Researcher: The target is the Bacteroides outer membrane lipoprotein carrier protein LolA: MKRWLVCLSVFLLACTTFMWAQGAGMTQVMKKYRSVHTLTASVVRIKHNVAFAEDARLDGKLYFKAPGRMCMRFEGDKDMLLMEGNEFTMVESGRKSVAKGQTQAQFESLVEVFKQMVLGMDISVSPEELAEVKMEEKDGLCTLTVTPRVDGGNKVRRRLLFSSFVLTVDLQKGECKSLQMNERGQNYTRYDFSGFMLDAHVPDTAFQLP

The starting minibinder is: MEQKVLKTWFVKDDDQYFFIELLQHPDNKNIIDVKIYIVSEEVKEPEEGIMPVFRQAGSKEHIKEILKDYMGVDLSEI

This is the structural model for those sequences.
């Protein structure tokens, strides 16, 4: 009898925790960020390539300035991801490249999903027009899988730089936990975020290419 | 330093034109980087600073498979 009461109590606590986690959905996250003009965060970039035994790690900082300036800058000042409006620039080991065509559209779909569904911003382009977005809530996390829409079927999709993007949001903290950019061949780049500072000072120089 | 370019191709597939670039990986000479760019019939190389539409690193054998499977490019020498 006593064990039965303990099991019931554990079950009720689990149910309460489950209900509490569901009440911290993406609407709560959007409310937290809707009025934010600037923010910073710590970021760790993890590059996974099946050709190498170990993942590559690099520490950096995320900078955001509304309405459409975002970048990640990494130690050594030779690596950066810059998103300004609809222009996307990557700096890798000091080499700059700019997204064009369908690659630019893939980044645009990611940024519009992030702005609308994570930051709660009003945007001019519906993310559903740019990408299929699948949302799953599990264990206090919300996972947004963004698959950019393409014309031309599977053959064209096989030639895209990215196959999908995965945003993971911690619903209890109300923070973006990670962004994973999936490439072909089971390769990916993941950005793990921490230490968000809302309304932190963000100088315009944070967005200057190295 | 600039990566060492090992080989390049210009390839037409359907209505699209591609420039394929093989490079020696900067941290391991036994690894080859492949980059593929969309180009035009008139301008057969990418503009400077354009992001590739495909990139991969791998062994010579793996890169040969990738190029054959995805672009129909058969490598006899790398």
């Amino acid at each position: 009898m006593k064990r039965w009461l303990v099991c019931l109590s554990v079950f009720l606590l689990a149910c309460t925790t489950f209900m509490w986690a569901q009440g911290a959905g993406m609407t709560q996250v959007m409310k937290k960020y809707r009025s934010v003009h600037t923010l910073t965060a710590s970021v760790v970039r993890i590059k996974h390539n099946v050709a190498f035994a170990e993942d590559a790690r690099l520490d950096g900082k995320l900078y955001f300035k509304a309405p459409g300036r975002m970048c990640m800058r990494f130690e050594g000042d030779k690596d950066m991801l810059l998103m300004e409006g609809n222009e996307f620039t990557m700096v890798e080991s000091g080499r700059k490249s700019v997204a064009k065509g369908q690659t630019q559209a893939q980044f645009e779909s990611l940024v519009e999903v992030f702005k609308q569904m994570v930051l709660g911003m009003d945007i001019s382009v519906s993310p559903e027009e740019l990408a299929e977005v699948k949302m799953e809530e599990k264990d206090g996390l919300c996972t947004l899988t963004v698959t950019p829409r393409v014309d031309g079927g599977n053959k064209v999709r096989r030639r895209l730089l990215f196959s999908s993007f995965v945003l993971t949001v911690d619903l209890q903290k109300g923070e973006c936990k990670s962004l994973q950019m999936n490439e072909r061949g089971q390769n990916y780049t993941r950005y793990d975020f921490s230490g968000f500072m809302l309304d932190a000072h963000v100088p315009d120089t944070a967005f200057q290419l190295p | 330093m600039e990566q060492k370019v090992l080989k390049t191709w210009f390839v037409k597939d359907d209505d699209q034109y591609f420039f394929i670039e093989l490079l020696q990986h900067p941290d391991n000479k036994n690894i080859i980087d492949v980059k593929i760019y969309i180009v035009s019939e008139e301008v057969k190389e990418p503009e400077e600073g354009i992001m590739p539409v495909f990139r991969q690193a791998g062994s010579k054998e793996h890169i040969k498979e990738i190029l054959k499977d995805y672009m129909g490019v058969d490598l006899s020498e790398i």

Modeller: All structures and binding outcomes here are computed, not measured.

Researcher: Binder loop residue M51 nestles against target M90, S97, V98, A99 and F107, with a backbone hydrogen bond to V98. Can the M51T variant out-bind the starting design?

Modeller: No, it is predicted to fall far short, and no reliable bound arrangement emerges. Threonine is probably too short and polar for this largely hydrophobic patch.

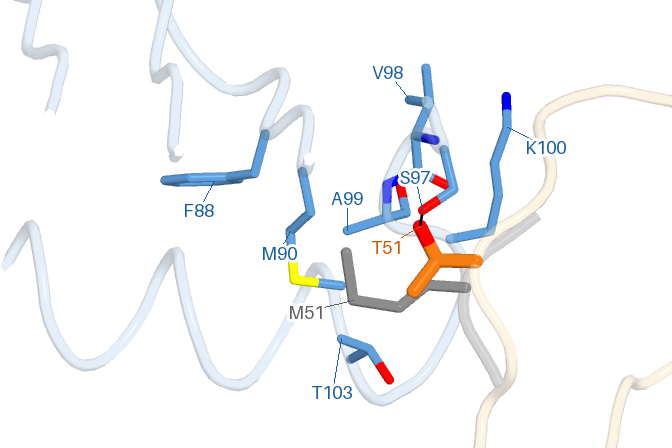
M51T is shown near target M90, V98 and A99, with the old side chain gray, the new one orange and target residues blue. Only one of the repeated predictions is pictured each time, with dashes for its possible hydrogen bonds; some don't hold up in repeat predictions, and the text doesn't count them.

Researcher: Neighbouring binder I50 rests against target K100. Is I50E neutral for binding?

Modeller: Yes, it is predicted to be, so the start remains the running best. Glutamate still lies against K100, and binder E47 gains a salt bridge to that lysine, perhaps offsetting packing lost elsewhere.

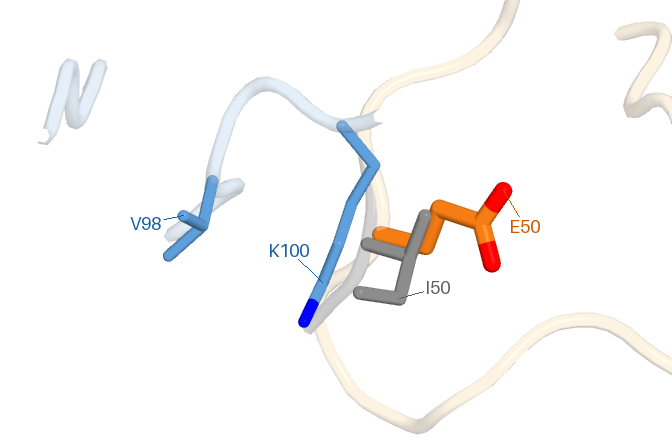
I50E is shown beside target V98 and K100.

Researcher: R55, on the binder's fourth strand, forms salt bridges with target E92 and E183 and contacts L161, but lies near the target's positive K47. Binder helix residue M71 touches target R159. Should R55H/M71F keep, gain or lose binding?

Modeller: It is predicted to gain, and becomes the running best. Both new side chains only graze the target, while binder D69 gains salt bridges to target R158 and R184. Those and reduced charge repulsion may help, but this design cannot separate the two substitutions.

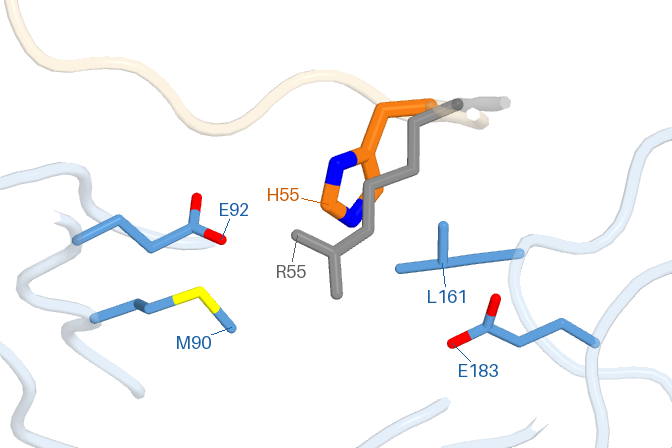
R55H is shown among target M90, E92, L161 and E183.

Researcher: Binder M51 occupies its hydrophobic patch, while V53, on the fourth strand, skims target T103, R159 and L161. Can M51F/V53Y out-bind the running best?

Modeller: No, predicted binding is far weaker, with no dependable placement on the target. The two rings may be too bulky, though either could be responsible.

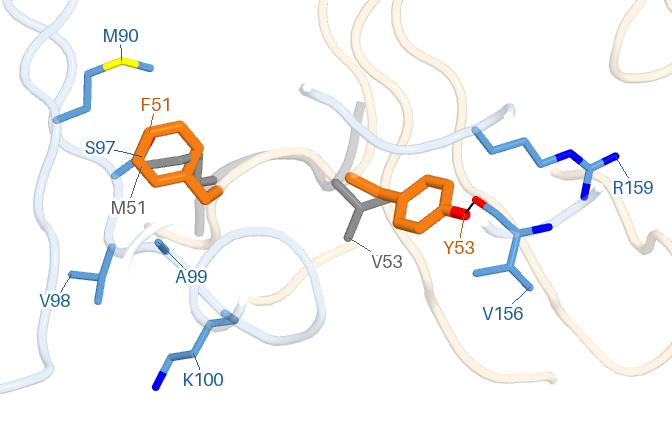
M51F/V53Y is shown near target M90, V98 and R159.

Researcher: Binder I50 still leans on target K100. Is I50Q a neutral substitution?

Modeller: No, it is modelled as detrimental. Glutamine leaves K100 and only brushes target S97, and binder M51 loses target F107. Perhaps holding the lysine takes either isoleucine's hydrophobic surface or glutamate's charge.

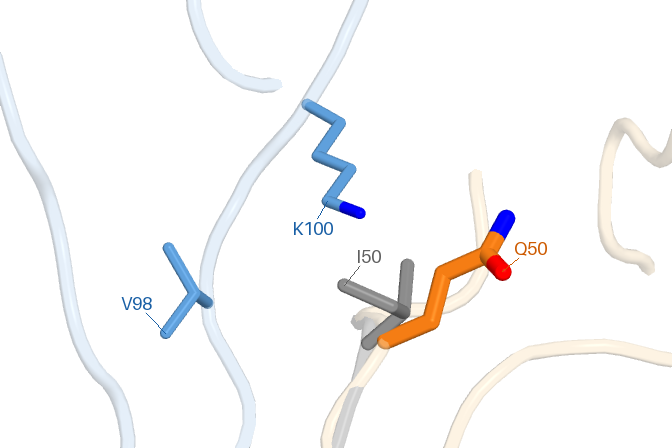
I50Q is shown beside target V98 and K100.

Researcher: Binder strand residue Q56 hydrogen-bonds to target N187. Y70, on the binder's helix, lies against target R159 and bonds to it through its own backbone. Is Q56W/Y70W expected to keep, gain or lose binding?

Modeller: It is expected to keep it, and neither substitution is carried forward. W56 contacts target N187 and hydrogen-bonds to the backbone of R184. W70 preserves both of tyrosine's interactions, suggesting that another aromatic ring can serve there.

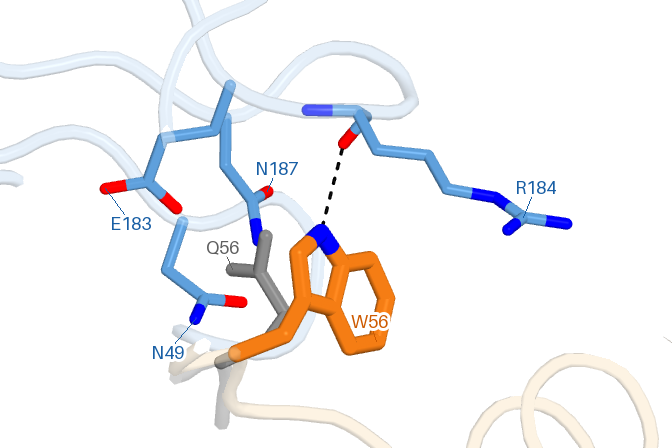
Q56W is shown among target N49, E183, R184 and N187.

Researcher: With binder M51 against the target's M90 patch and V53 making only glancing contact, can M51F/V53L out-bind the running best?

Modeller: No, it falls far short in the predictions, without a credible complex. Both designs containing F51 fare this way, which hints that a rigid ring cannot replace flexible methionine, although neither isolates M51F.

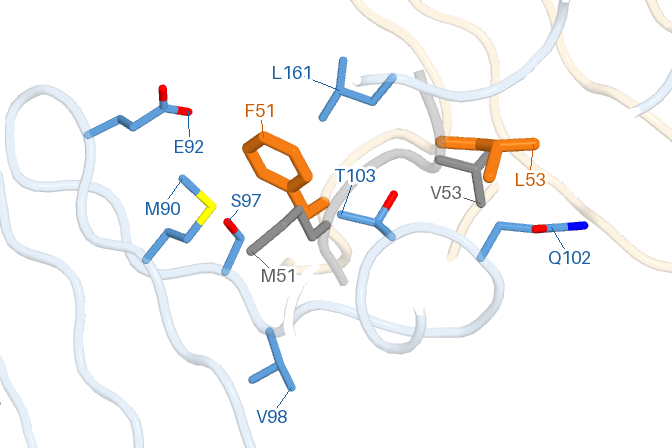
M51F/V53L is shown near target M90, V98, T103 and L161.

Researcher: Binder loop residue D14 forms a salt bridge with target K155. Is D14A neutral as far as binding goes?

Modeller: Yes, it is computed to be neutral, and the running best keeps D14. Alanine makes no lasting contact, so the bridge probably adds little, as is common for charge pairs exposed to water.

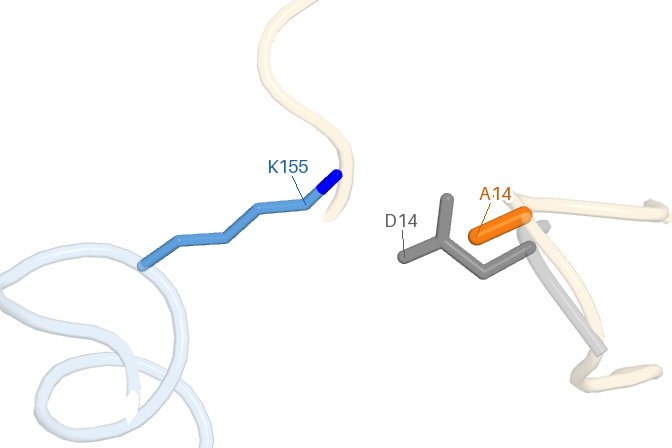
D14A is shown beside target K155.

Researcher: Binder helix residue H62 makes marginal contact with target N187. Should H62E keep, gain or lose binding?

Modeller: A gain is predicted, so H62E joins R55H/M71F in the running best. Glutamate merely grazes target V50 and A51, and the contacts do not explain the improvement.

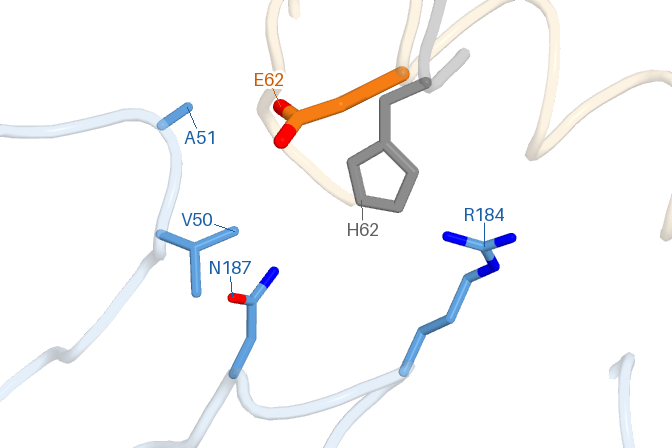
H62E is shown near target V50, A51, R184 and N187.

Researcher: In this new background, binder I50 again contacts target K100. Can I50Q out-bind the running best here?

Modeller: No, its predicted binding falls short again. Glutamine trades K100 for a faint touch on target S97, and binder Q56 loses contacts with target E183 and N187. The repeat suggests that a neutral amide suits this spot poorly.

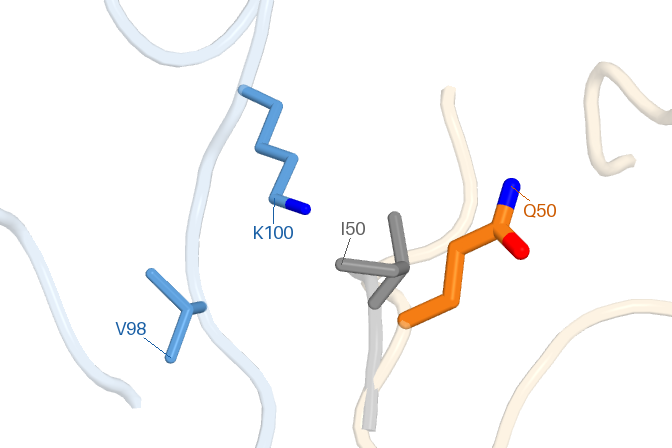
I50Q is shown with target V98 and K100.

Researcher: Binder E62 hardly reaches target V50 and A51. Is E62F a neutral change?

Modeller: Yes, modelled binding is about the same, so E62 stays. Phenylalanine settles against target R184 and G185, while binder I31 and Q56 lose contact with target A51 and N49, respectively. Negative charge therefore seems unnecessary at position 62.

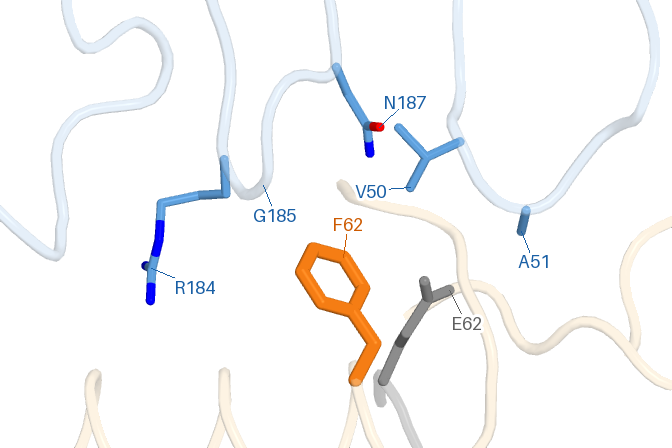
E62F is shown near target V50, A51, R184 and G185.

Researcher: On the binder's helix, E65 brushes target R184 and Y70 lies along target R159. Should E65K/Y70R keep, gain or lose binding?

Modeller: It is expected to lose heavily, and no trustworthy binding mode appears. Adding positive charge opposite the target's arginines plausibly causes repulsion, though each substitution's share is unknown.

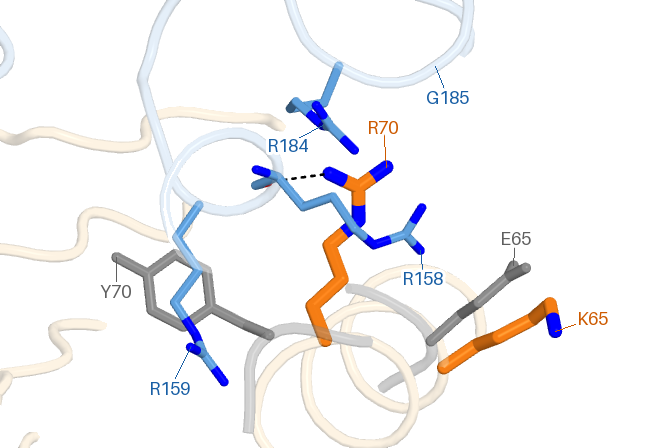
E65K/Y70R is shown near target R158, R159 and R184.

Researcher: Binder Y70 offers target R159 both packing and a backbone hydrogen bond. Can Y70Q out-bind the running best?

Modeller: No, it is predicted to bind more weakly. Glutamine keeps both interactions and adds a hydrogen bond to the backbone of target R158, but binder Q56 loses its bonds to target N49, E183 and N187. A broad ring may seat the binder better against the arginine.

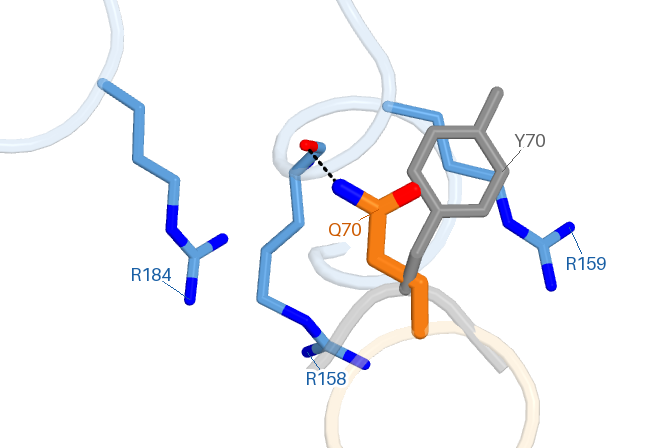
Y70Q is shown beside target R158, R159 and R184.

Researcher: Is Y70K, replacing that same ring against target R159, neutral for binding?

Modeller: No, it is predicted to be strongly detrimental. Lysine bonds to the backbone of target R158 but gives up R159, and binder Q56 loses the same hydrogen bonds. Repulsion from the arginines probably compounds the loss of the ring.

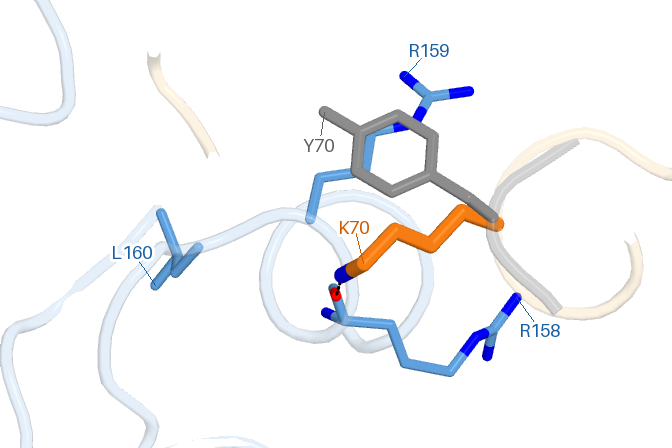
Y70K is shown beside target R158, R159 and L160.

Researcher: Binder H55 only skims target E92 and L161. Is H55R, restoring the original residue, expected to keep, gain or lose binding?

Modeller: It is expected to gain, and becomes the running best. Arginine hydrogen-bonds to the backbone of target L160 and L161 and lies against L161 and E183. Binder V53 and F54 also close onto target L161, and F54 onto M90. Arginine's reach and hydrogen-bond donors may draw this strand in.

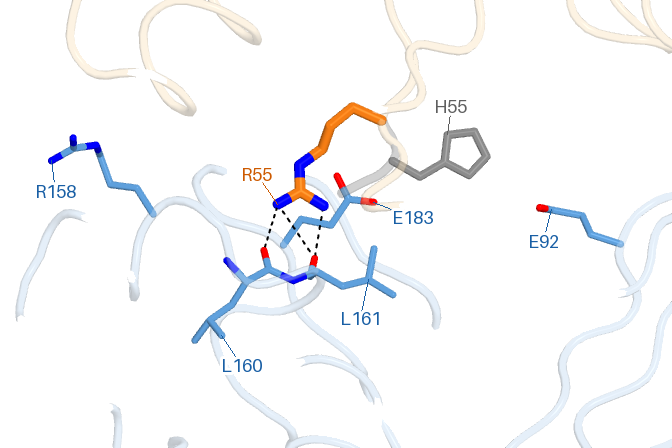
H55R is shown among target E92, L160, L161 and E183.

Researcher: Which design is best overall?

Modeller: This last one, predicted to bind far better than the start. With R55 restored, it differs only by H62E/M71F. That suggests M71F supplies the earlier paired gain, although it never appears alone.

Its sequence is: MEQKVLKTWFVKDDDQYFFIELLQHPDNKNIIDVKIYIVSEEVKEPEEGIMPVFRQAGSKEEIKEILKDYFGVDLSEI

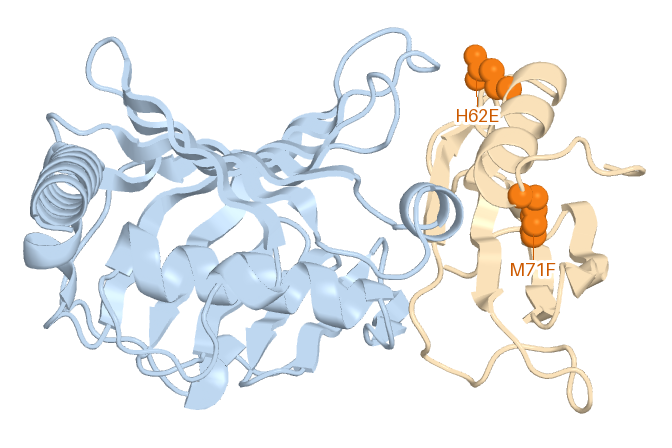
The final complex shows the target in pale blue and the binder in pale orange, with the H62E/M71F side chains as orange spheres.

Researcher: What does this target want from a binder?

Modeller: The predictions favor methionine at binder position 51, against target M90 and F107, with the backbones of binder G49 and M51 bonded to target V98. Position 50 suits isoleucine or glutamate against target K100. Binder R55 is favored for reaching the target backbone at L160 and L161, alongside hydrophobic binder V53 and F54. Position 70 suits tyrosine or tryptophan against target R159.

Glutamate or phenylalanine serves at binder position 62, and F71 is retained, though contacts do not explain the gains. Binder D14 appears dispensable. The predictions disfavor glutamine at 50 or 70, threonine and probably phenylalanine at 51, and especially positive charge at 70, facing the target's arginines.